Our target was a thiol-disulfide isomerase/thioredoxin from Mesorhizobium sp. J18, a family known for the redox-active CXXC motif, here C56 to C59. Its sequence was: MIQTGDPKESIETIDRLLPGDRAPGLKLARVFNRETPVEQVKFDRLSAVILWNAGCVGCLPAVSEVAELGAAHDMPCYGVAVMVRDVDRTAAAAMEGNSKAILALEARPADVTGLSRGWVTRHWLEASGQQGVPAAFLVDGRSVVVWMGDPTEIRDVLPAVLNGRWDVEEARRR

The starting design was a minibinder of 66 residues: MKDRPFTGIFYFDPNSPEFEGQLDFFFEQQLKDGYSEEEVFENALRGFPTVSRELLLRNFRAFLAQ

In silico complex, binder last:
């Protein structure tokens, strides 16, 4: 189980997440394809975060493609299942492939019936204004989100991000 | 004319137990972005090409009745 500090009880609205902002916590309840206990993710190097769901036809293939790209550049890829209703089916889907991504389940609030309102759903997907999955983020080694969008676009933006020429302020204004 | 900004196209299996929750999330976000109910449904038709109009309408009506 990922442990983080106490969630802020005063968070009544979720701040908008834009390129240039510090990434929210990546709170995970379970890692499917690793035996190591779940730890809080630390963004101390360029990382990809891809949100997926087992009902989405192209999601896991997209996660795997980004993970392969990331392996060539020492960039971890976290595939986080969100809005999950069937955990067993989701776990089976995660284990079916041979993905190089870390495939995990988002943490959920313990005492609320909002089935679609897990931590990553709220603070990453909803906060970024993306309207479904797959949804992708690049996070640099200082925990700053530098880009967000469709994971199929990562191959086009990654060269500029890797060589330090990515214009985060322009991305933010979009 | 300004074309609609690119909206995601979402390829969901309508027979998956996950489907209804994904569609509800889409409807919620569209309304929060200020689209009218008519616009939300039209956006859903374009955004979920694997889903019949009848199934989208049934789910949208169920969503609105909540």
């Amino acid at each position: 189980m990922i442990q983080t500090g106490d969630p802020k009880e005063s968070i009544e609205t979720i701040d908008r997440l834009l390129p240039g902002d510090r990434a929210p916590g990546l709170k995970l309840a379970r890692v499917f394809n690793r035996e190591t206990p779940v730890e809080q993710v630390k963004f101390d190097r360029l990382s990809a975060v891809i949100l997926w769901n087992a009902g989405c036809v192209g999601c896991l293939p997209a996660v795997s493609e980004v993970a392969e790209l990331g392996a060539a550049h020492d960039m971890p890829c976290y595939g986080v299942a969100v809005m999950v209703r069937d955990v067993d089916r989701t776990a089976a889907a995660a284990m079916e492939g041979n993905s190089k991504a870390i495939l995990a389940l988002e943490a959920r609030p313990a005492d609320v019936t909002g089935l679609s309102r897990g931590w990553v759903t709220r603070h990453w997907l909803e906060a970024s204004g993306q309207q479904g999955v797959p949804a992708a983020f690049l996070v640099d080694g200082r925990s700053v989100v530098v880009w967000m969008g469709d994971p199929t676009e990562i191959r086009d933006v990654l060269p500029a991000v890797l060589n330090g020429r990515w214009d985060v302020e322009e991305a933010r204004r979009r | 004319m300004k074309d609609r900004p690119f909206t995601g196209i979402f390829y969901f299996d309508p027979n998956s137990p996950e489907f209804e929750g994904q569609l509800d999330f889409f409807f919620e976000q569209q309304l929060k972005d200020g689209y009218s109910e008519e616009e939300v449904f039209e956006n859903a038709l374009r955004g979920f090409p694997t889903v019949s109009r009848e199934l989208l309408l049934r789910n949208f009506r169920a969503f609105l009745a909540q």

Everything you'll hear was computed: the structures are models, and each verdict on binding comes from a predicted interface score, not from an experiment.

Here is how the starting design sat. A loop on the binder, F10 to D13, ran along two target loops. F10 packed against the target's Q131 and G132, F12 lay on G55, C56 and V133, and the backbones of Y11 and D13 hydrogen-bonded to those of V57 and G55. The binder's first helix followed. Near its start, E18 and E20 faced the target's R85. Further along, F25 sat in a pocket lined by M83, T121, L125, E126, Q131 and G132. Beyond it, Q29, Q30 and D33 all reached Q131. I'll call the best design so far the template, and each mutation was tried on it.

**Candidate 1: Y11G**

The first mutation was in the binding loop. Y11 paired its backbone with the backbone of the target's V57, and glycine would remove the whole side chain. When Y11G was modeled, the complex was predicted to be strongly destabilized, so the template stayed as it was. The backbone hydrogen bond to V57 was still there, so that bond alone was not enough. The likely reason is that glycine leaves this stretch of loop too flexible.

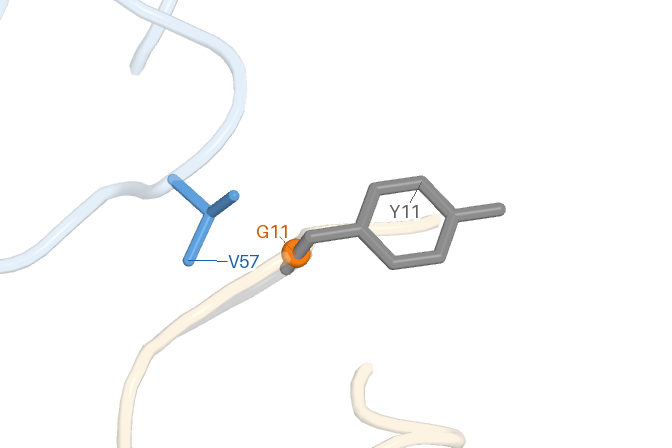
Close-up of Y11G beside the target's V57, with the old side chain in gray, the new one in orange and target residues in blue. Dashes in these pictures mark polar contacts in a single prediction; some don't hold up in repeat predictions, and the text doesn't count them.

**Candidate 2: Q29M**

Next came the helix. Q29 packed on the target's Q131, and the mutation swapped its polar amide for methionine's greasy, flexible chain. The binder was changed by Q29M, and what followed for predicted binding was no clear net effect. The template was kept. M29 still packed on Q131 and added E126, so the modeled contact was at least as broad. Perhaps the extra nonpolar contact made up for the lost polarity.

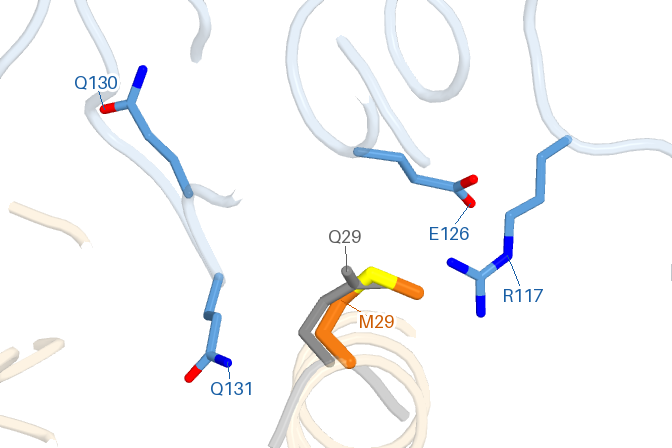
Close-up of Q29M, with the target's R117, E126, Q130 and Q131.

**Candidate 3: F10S**

Back in the loop, F10 laid its ring on the target's Q131 and G132. Serine is small and polar. What the F10S variant did to predicted binding, relative to the template, was reduce it, and the mutation was dropped. S10 did little more than graze V133, and F12 lost its own packing on V133. The likely cause is the loss of a large nonpolar surface.

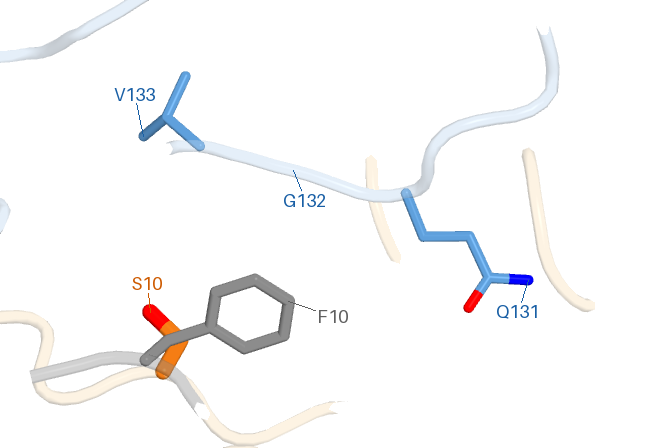
Close-up of F10S, with the target's Q131, G132 and V133.

**Candidate 4: F10L**

Same position, same starting contacts with Q131 and G132, but now a side chain that stays nonpolar. Would that rescue it? Status of F10L: predicted affinity greatly diminished versus the template, which went on unchanged. L10 kept G132 but lost Q131. An aromatic ring seems to matter here, beyond simple greasiness. Why leucine fared even worse than serine, the contacts don't say.

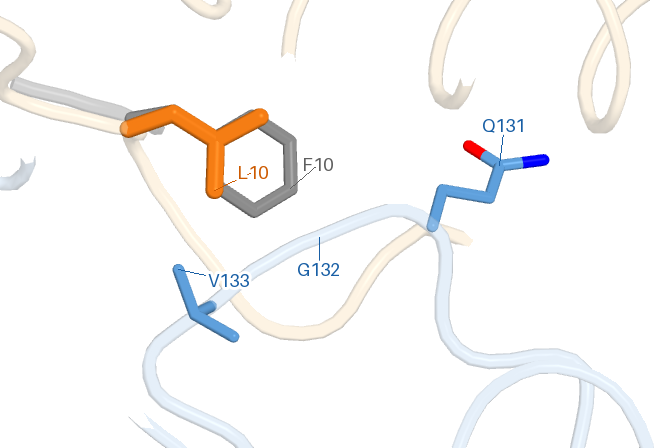
Close-up of F10L, with the target's Q131, G132 and V133.

**Candidate 5: Q29L**

Then a second try at Q29, which packed on the target's Q131. Leucine is nonpolar like methionine, but branched. It was Q29L being evaluated, and the resulting binder was predicted to be a far looser one than the template, so Q29 remained. The puzzle is that L29 packed on E126 and Q131, exactly the pair M29 had touched. The contacts don't explain the gap between the two.

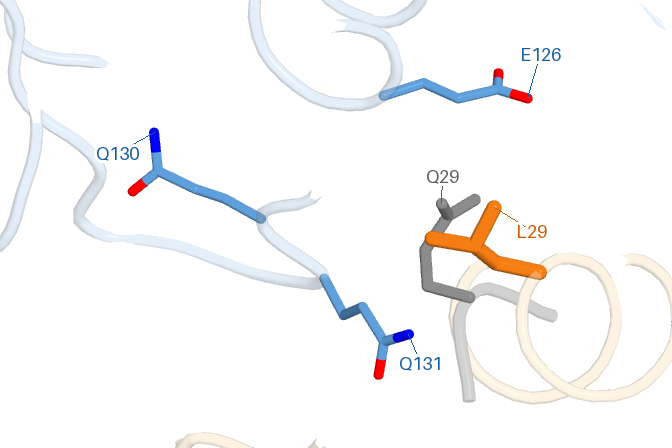
Close-up of Q29L, with the target's E126, Q130 and Q131.

**Candidate 6: F25V**

F25 was the helix's main anchor, filling the pocket formed by M83, T121, L125, E126, Q131 and G132. Valine is also nonpolar, but much smaller. When F25V was modeled, the complex was predicted to be heavily destabilized, and the template kept its phenylalanine. The model no longer settled on a dependable placement, so there are no new contacts to read. Valine is probably too small to fill the space the ring had occupied.

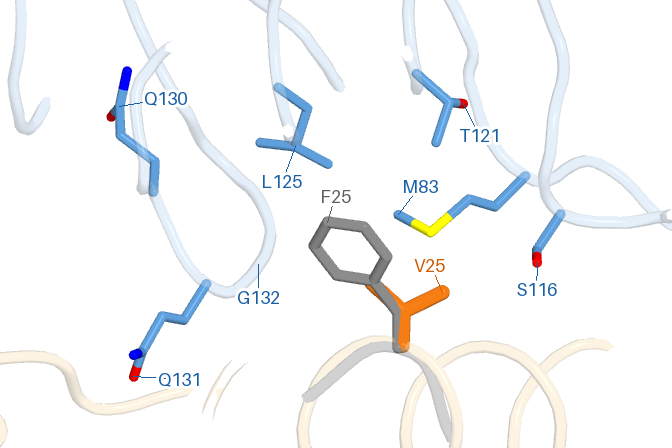
F25V laid onto the earlier design's pose, with the target's M83, S116, T121, L125, Q130, Q131 and G132.

**Candidate 7: E18Q**

At the start of the helix, E18 hydrogen-bonded to the target's N53 and to the backbone of R85 and D86, and packed on N53, G55, V84 and R85. Glutamine has nearly the same shape without the charge. The binder was changed by E18Q, and what followed for predicted binding was severe impairment. The template kept E18. Q18 still bonded to the backbone of R85 and D86, but the bond to N53 was gone. Since so much of the geometry survived, the missing negative charge beside R85 is the likely culprit.

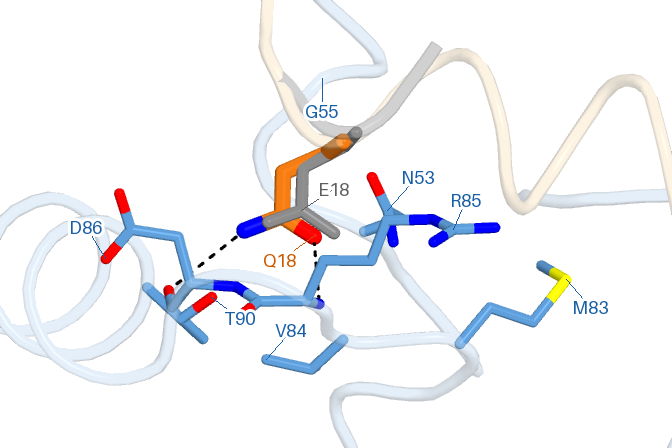
Close-up of E18Q, with the target's N53, G55, M83, V84, R85, D86 and T90.

**Candidate 8: S16D**

S16 sat in the loop just ahead of the helix, only lightly in contact with the target's G55. Aspartate would bring a negative charge close to R89. What S16D did to predicted binding, relative to the template, was reduce it, and serine stayed. The new residue did form a salt bridge with R89 and packed on G55. But D13 lost its backbone bond to G55, and P17 came off R89. A plausible reading is that the new charge pair cost more in neighboring contacts than it paid back.

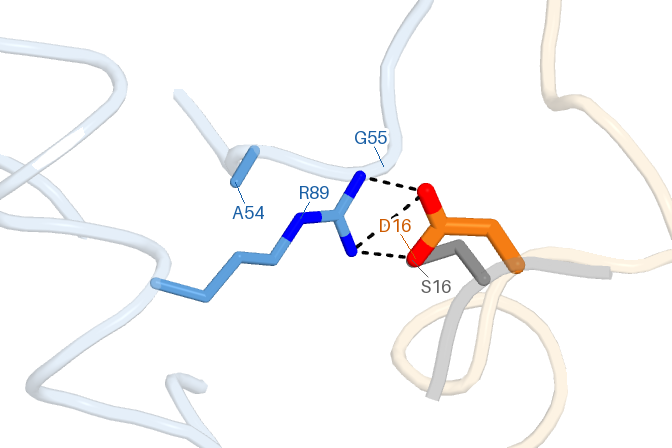
Close-up of S16D, with the target's A54, G55 and R89.

**Candidate 9: E28Q**

E28, on the helix, was close to the target's R117 without making much of it. Glutamine keeps the length and drops the charge. Status of E28Q: predicted affinity improved over the template. This mutation was carried forward, and everything after it contains Q28. Q28 itself made only slight contact with E126, while its neighbor Q29 gained a hydrogen bond to E126's backbone. The likely benefit is one less negative charge near the acidic E126.

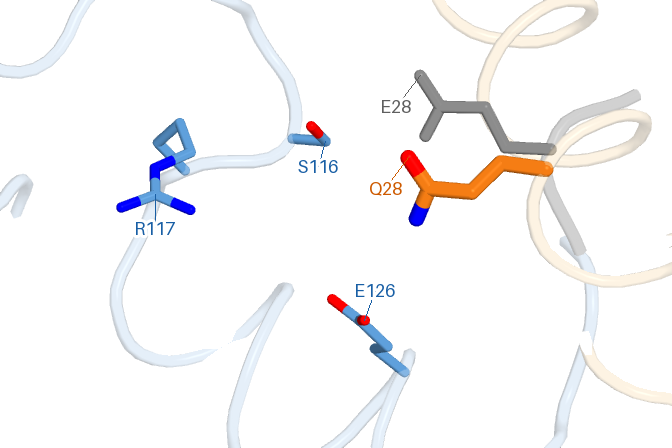
Close-up of E28Q, with the target's S116, R117 and E126.

**Candidate 10: D13Q**

On the new template, D13 in the loop still held G55 through a backbone-to-backbone hydrogen bond. Glutamine is longer and neutral. It was D13Q being evaluated, and the resulting binder was predicted to be looser than the template, so aspartate stayed. On paper the contacts looked good: the backbone bond survived, and Q13 added a hydrogen bond to R89. Q22 did lose its packing on M83, but the listed contacts don't really account for the result.

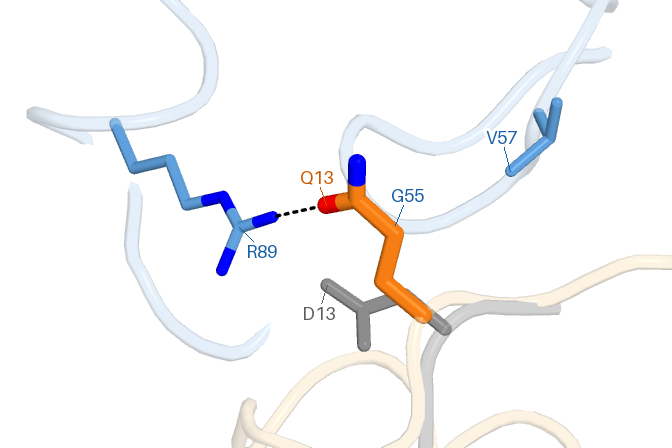
Close-up of D13Q, with the target's G55, V57 and R89.

**Candidate 11: F25W**

Back to the pocket. In this template F25 packed on the target's M83, L125, E126 and Q131. Valine had tested a smaller side chain, and tryptophan tested a larger one that is still aromatic. When F25W was modeled, the complex was predicted to be strongly destabilized, and F25 stayed. W25 kept all those contacts and added T121, yet Q29 lost its bond to the backbone of E126, and F10 came away from V133. Tryptophan's bulk probably disturbed the fit around it.

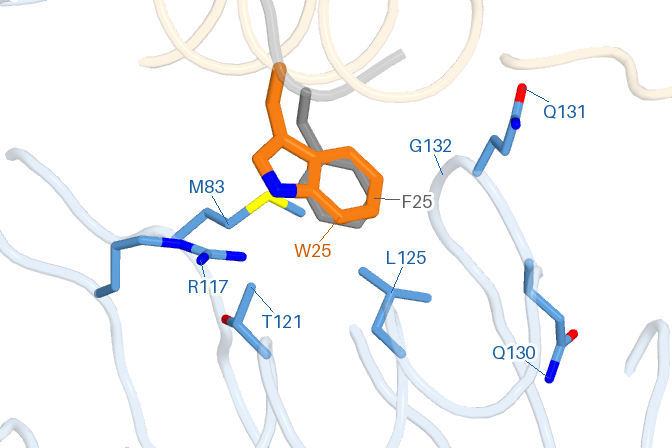
Close-up of F25W, with the target's M83, R117, T121, L125, Q130, Q131 and G132.

**Candidate 12: D33Y**

Further down the helix, D33 hydrogen-bonded to the target's Q131. Tyrosine brings a big ring in place of a small acid. The binder was changed by D33Y, and what followed for predicted binding was impairment. The template kept D33. Y33 left Q131 for G129, packing on it and hydrogen-bonding to its backbone, while Q29 again lost its bond to E126's backbone. The large ring probably didn't suit a place that had held a small, charged side chain.

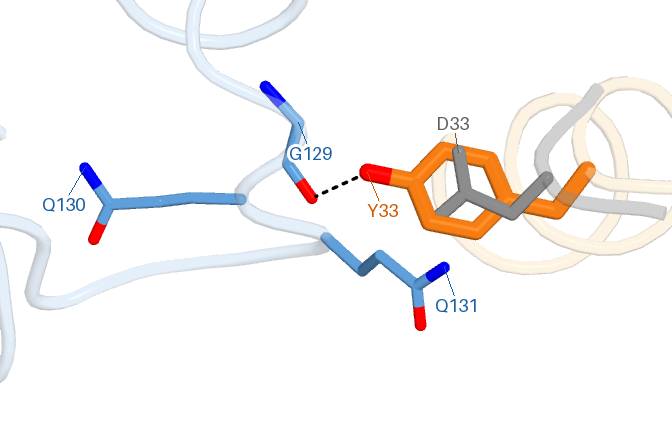
Close-up of D33Y, with the target's G129, Q130 and Q131.

**Candidate 13: Y11L**

Y11 again, this time with a side chain left in place. The tyrosine packed on the target's V57 and paired backbones with it. What Y11L did to predicted binding, relative to the template, was essentially nothing, and the tyrosine was retained. L11 made the same two contacts with V57. A nonpolar side chain against a valine is an easy match, so the ring appears dispensable here, even though glycine had failed.

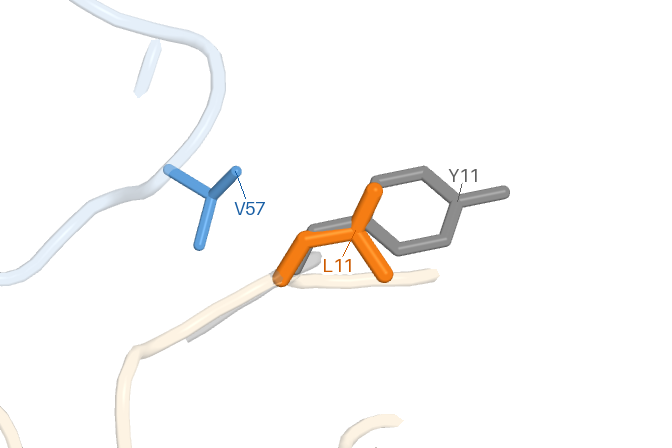
Close-up of Y11L beside the target's V57.

**Candidate 14: E18N**

In this template E18 made a salt bridge with the target's R89, hydrogen-bonded to the backbone of R85 and D86, and packed on N53, V84 and R85. Asparagine is shorter and neutral. Status of E18N: predicted affinity sharply diminished versus the template, which held on to its glutamate. No reliable placement came out of the model, so new contacts can't be described. The loss of charge opposite two arginines is the likely reason, in keeping with glutamine's failure.

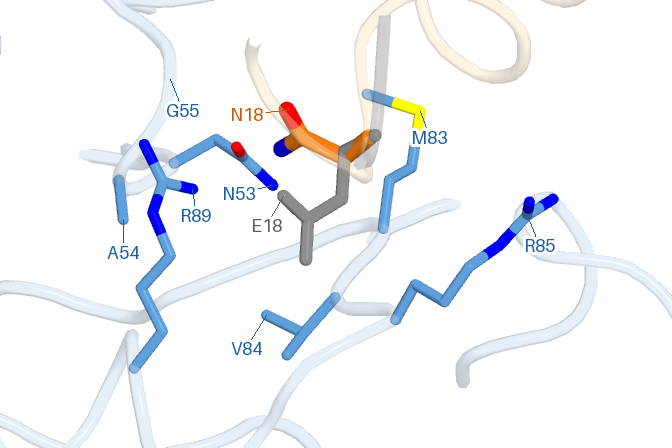
E18N laid onto the earlier design's pose, with the target's N53, A54, G55, M83, V84, R85 and R89.

**Candidate 15: E18W**

Same glutamate, same contacts at stake, and now a large aromatic replacement. It was E18W being evaluated, and the resulting binder was predicted to be far looser than the template. E18 stayed once more. Here too the model gave no placement we could trust. Tryptophan can't supply the negative charge that the arginines R85 and R89 seem to call for.

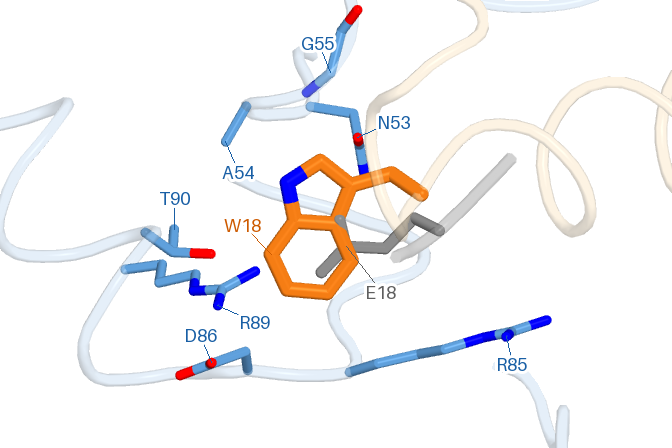
Close-up of E18W, with the target's N53, A54, G55, R85, D86, R89 and T90.

**Candidate 16: F10K**

F10 now packed on the target's Q131, G132 and V133. Lysine is long enough to reach, but it ends in a positive charge. When F10K was modeled, the complex was predicted to be greatly destabilized, and the template kept F10. The binder's position was too uncertain to read contacts from. Lysine probably fails because a charged, flexible chain can't replace a flat nonpolar ring.

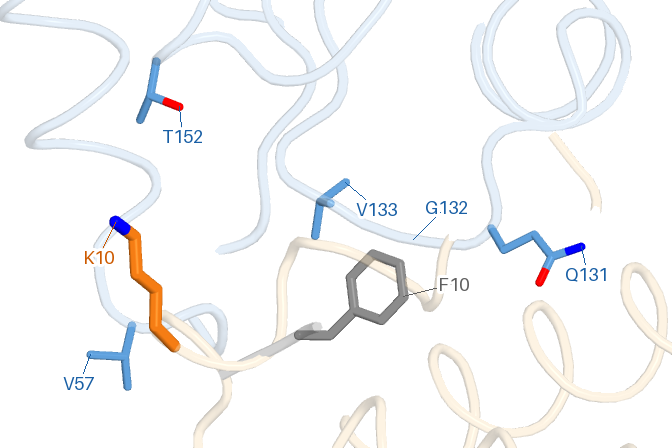
F10K laid onto the earlier design's pose, with the target's V57, Q131, G132, V133 and T152.

**Candidate 17: G21D**

G21, on the helix, had no side chain to offer and only skimmed the target's L115. Aspartate puts an acid there. The binder was changed by G21D, and what followed was a predicted enhancement of binding, so the mutation joined the template. D21 formed a salt bridge with R85, packed on it, and hydrogen-bonded to S116. Nearby, Q28 now hydrogen-bonded to R117 and E126. The likely gain is a negative charge placed within reach of an arginine.

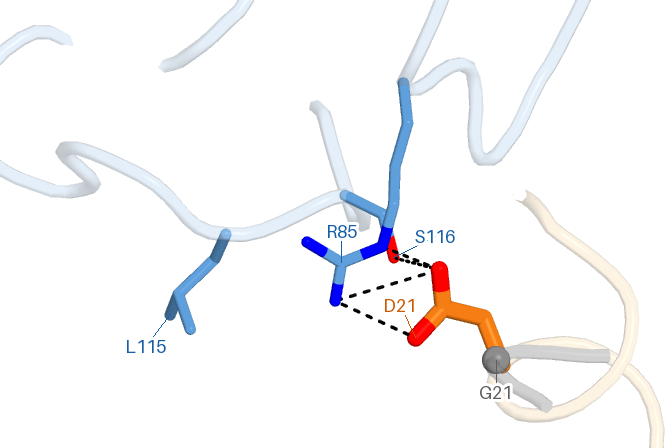
Close-up of G21D, with the target's R85, L115 and S116.

**Where the design ended up**

That last template was the best design overall: the starting sequence plus E28Q and G21D. It was predicted to be far better than the start, with a confidently modeled interface. Its sequence: MKDRPFTGIFYFDPNSPEFEDQLDFFFQQQLKDGYSEEEVFENALRGFPTVSRELLLRNFRAFLAQ

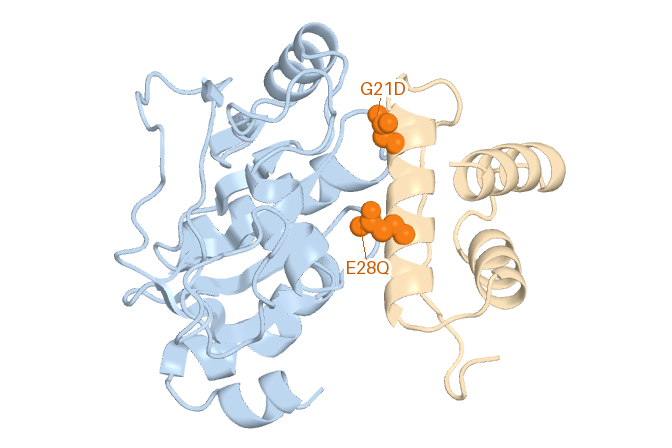
The whole final complex, with the target in pale blue, the binder in pale orange, and the side chains that differ from the start as orange spheres.

**What this target wants from a binder**

Two aromatic anchors carry much of the interface. At position 10, facing the target's Q131, G132 and V133, the predictions favor phenylalanine: serine, leucine and lysine all lost ground. At position 25, in the pocket around M83, L125 and Q131, they favor phenylalanine again, with valine apparently too small and tryptophan too large.

The second theme is charge. The target shows arginines at R85 and R89, and the predictions favor acids on the binder's helix to meet them. Glutamate at 18 outdid glutamine, asparagine and tryptophan, and aspartate at 21 helped. But an acid isn't welcome just anywhere. S16D reached R89 and still came out behind, apparently at its neighbors' expense. Near the acidic E126, neutral glutamine at 28 was preferred to glutamate.

Other positions call for restraint. At 11, keep a side chain: tyrosine and leucine were about equal, and glycine was poor. At 13 and 33 the original aspartates were favored over the one alternative tried at each, though for 13 the reason is unclear. At 29, glutamine and methionine were comparable and leucine was much worse, for reasons the contacts don't show.

So the predictions favor keeping the two phenylalanines, placing acids where the arginines can meet them without disturbing the loop, and keeping extra negative charge away from E126. And a new contact is not a gain in itself: several candidates made one and were still predicted to bind less well.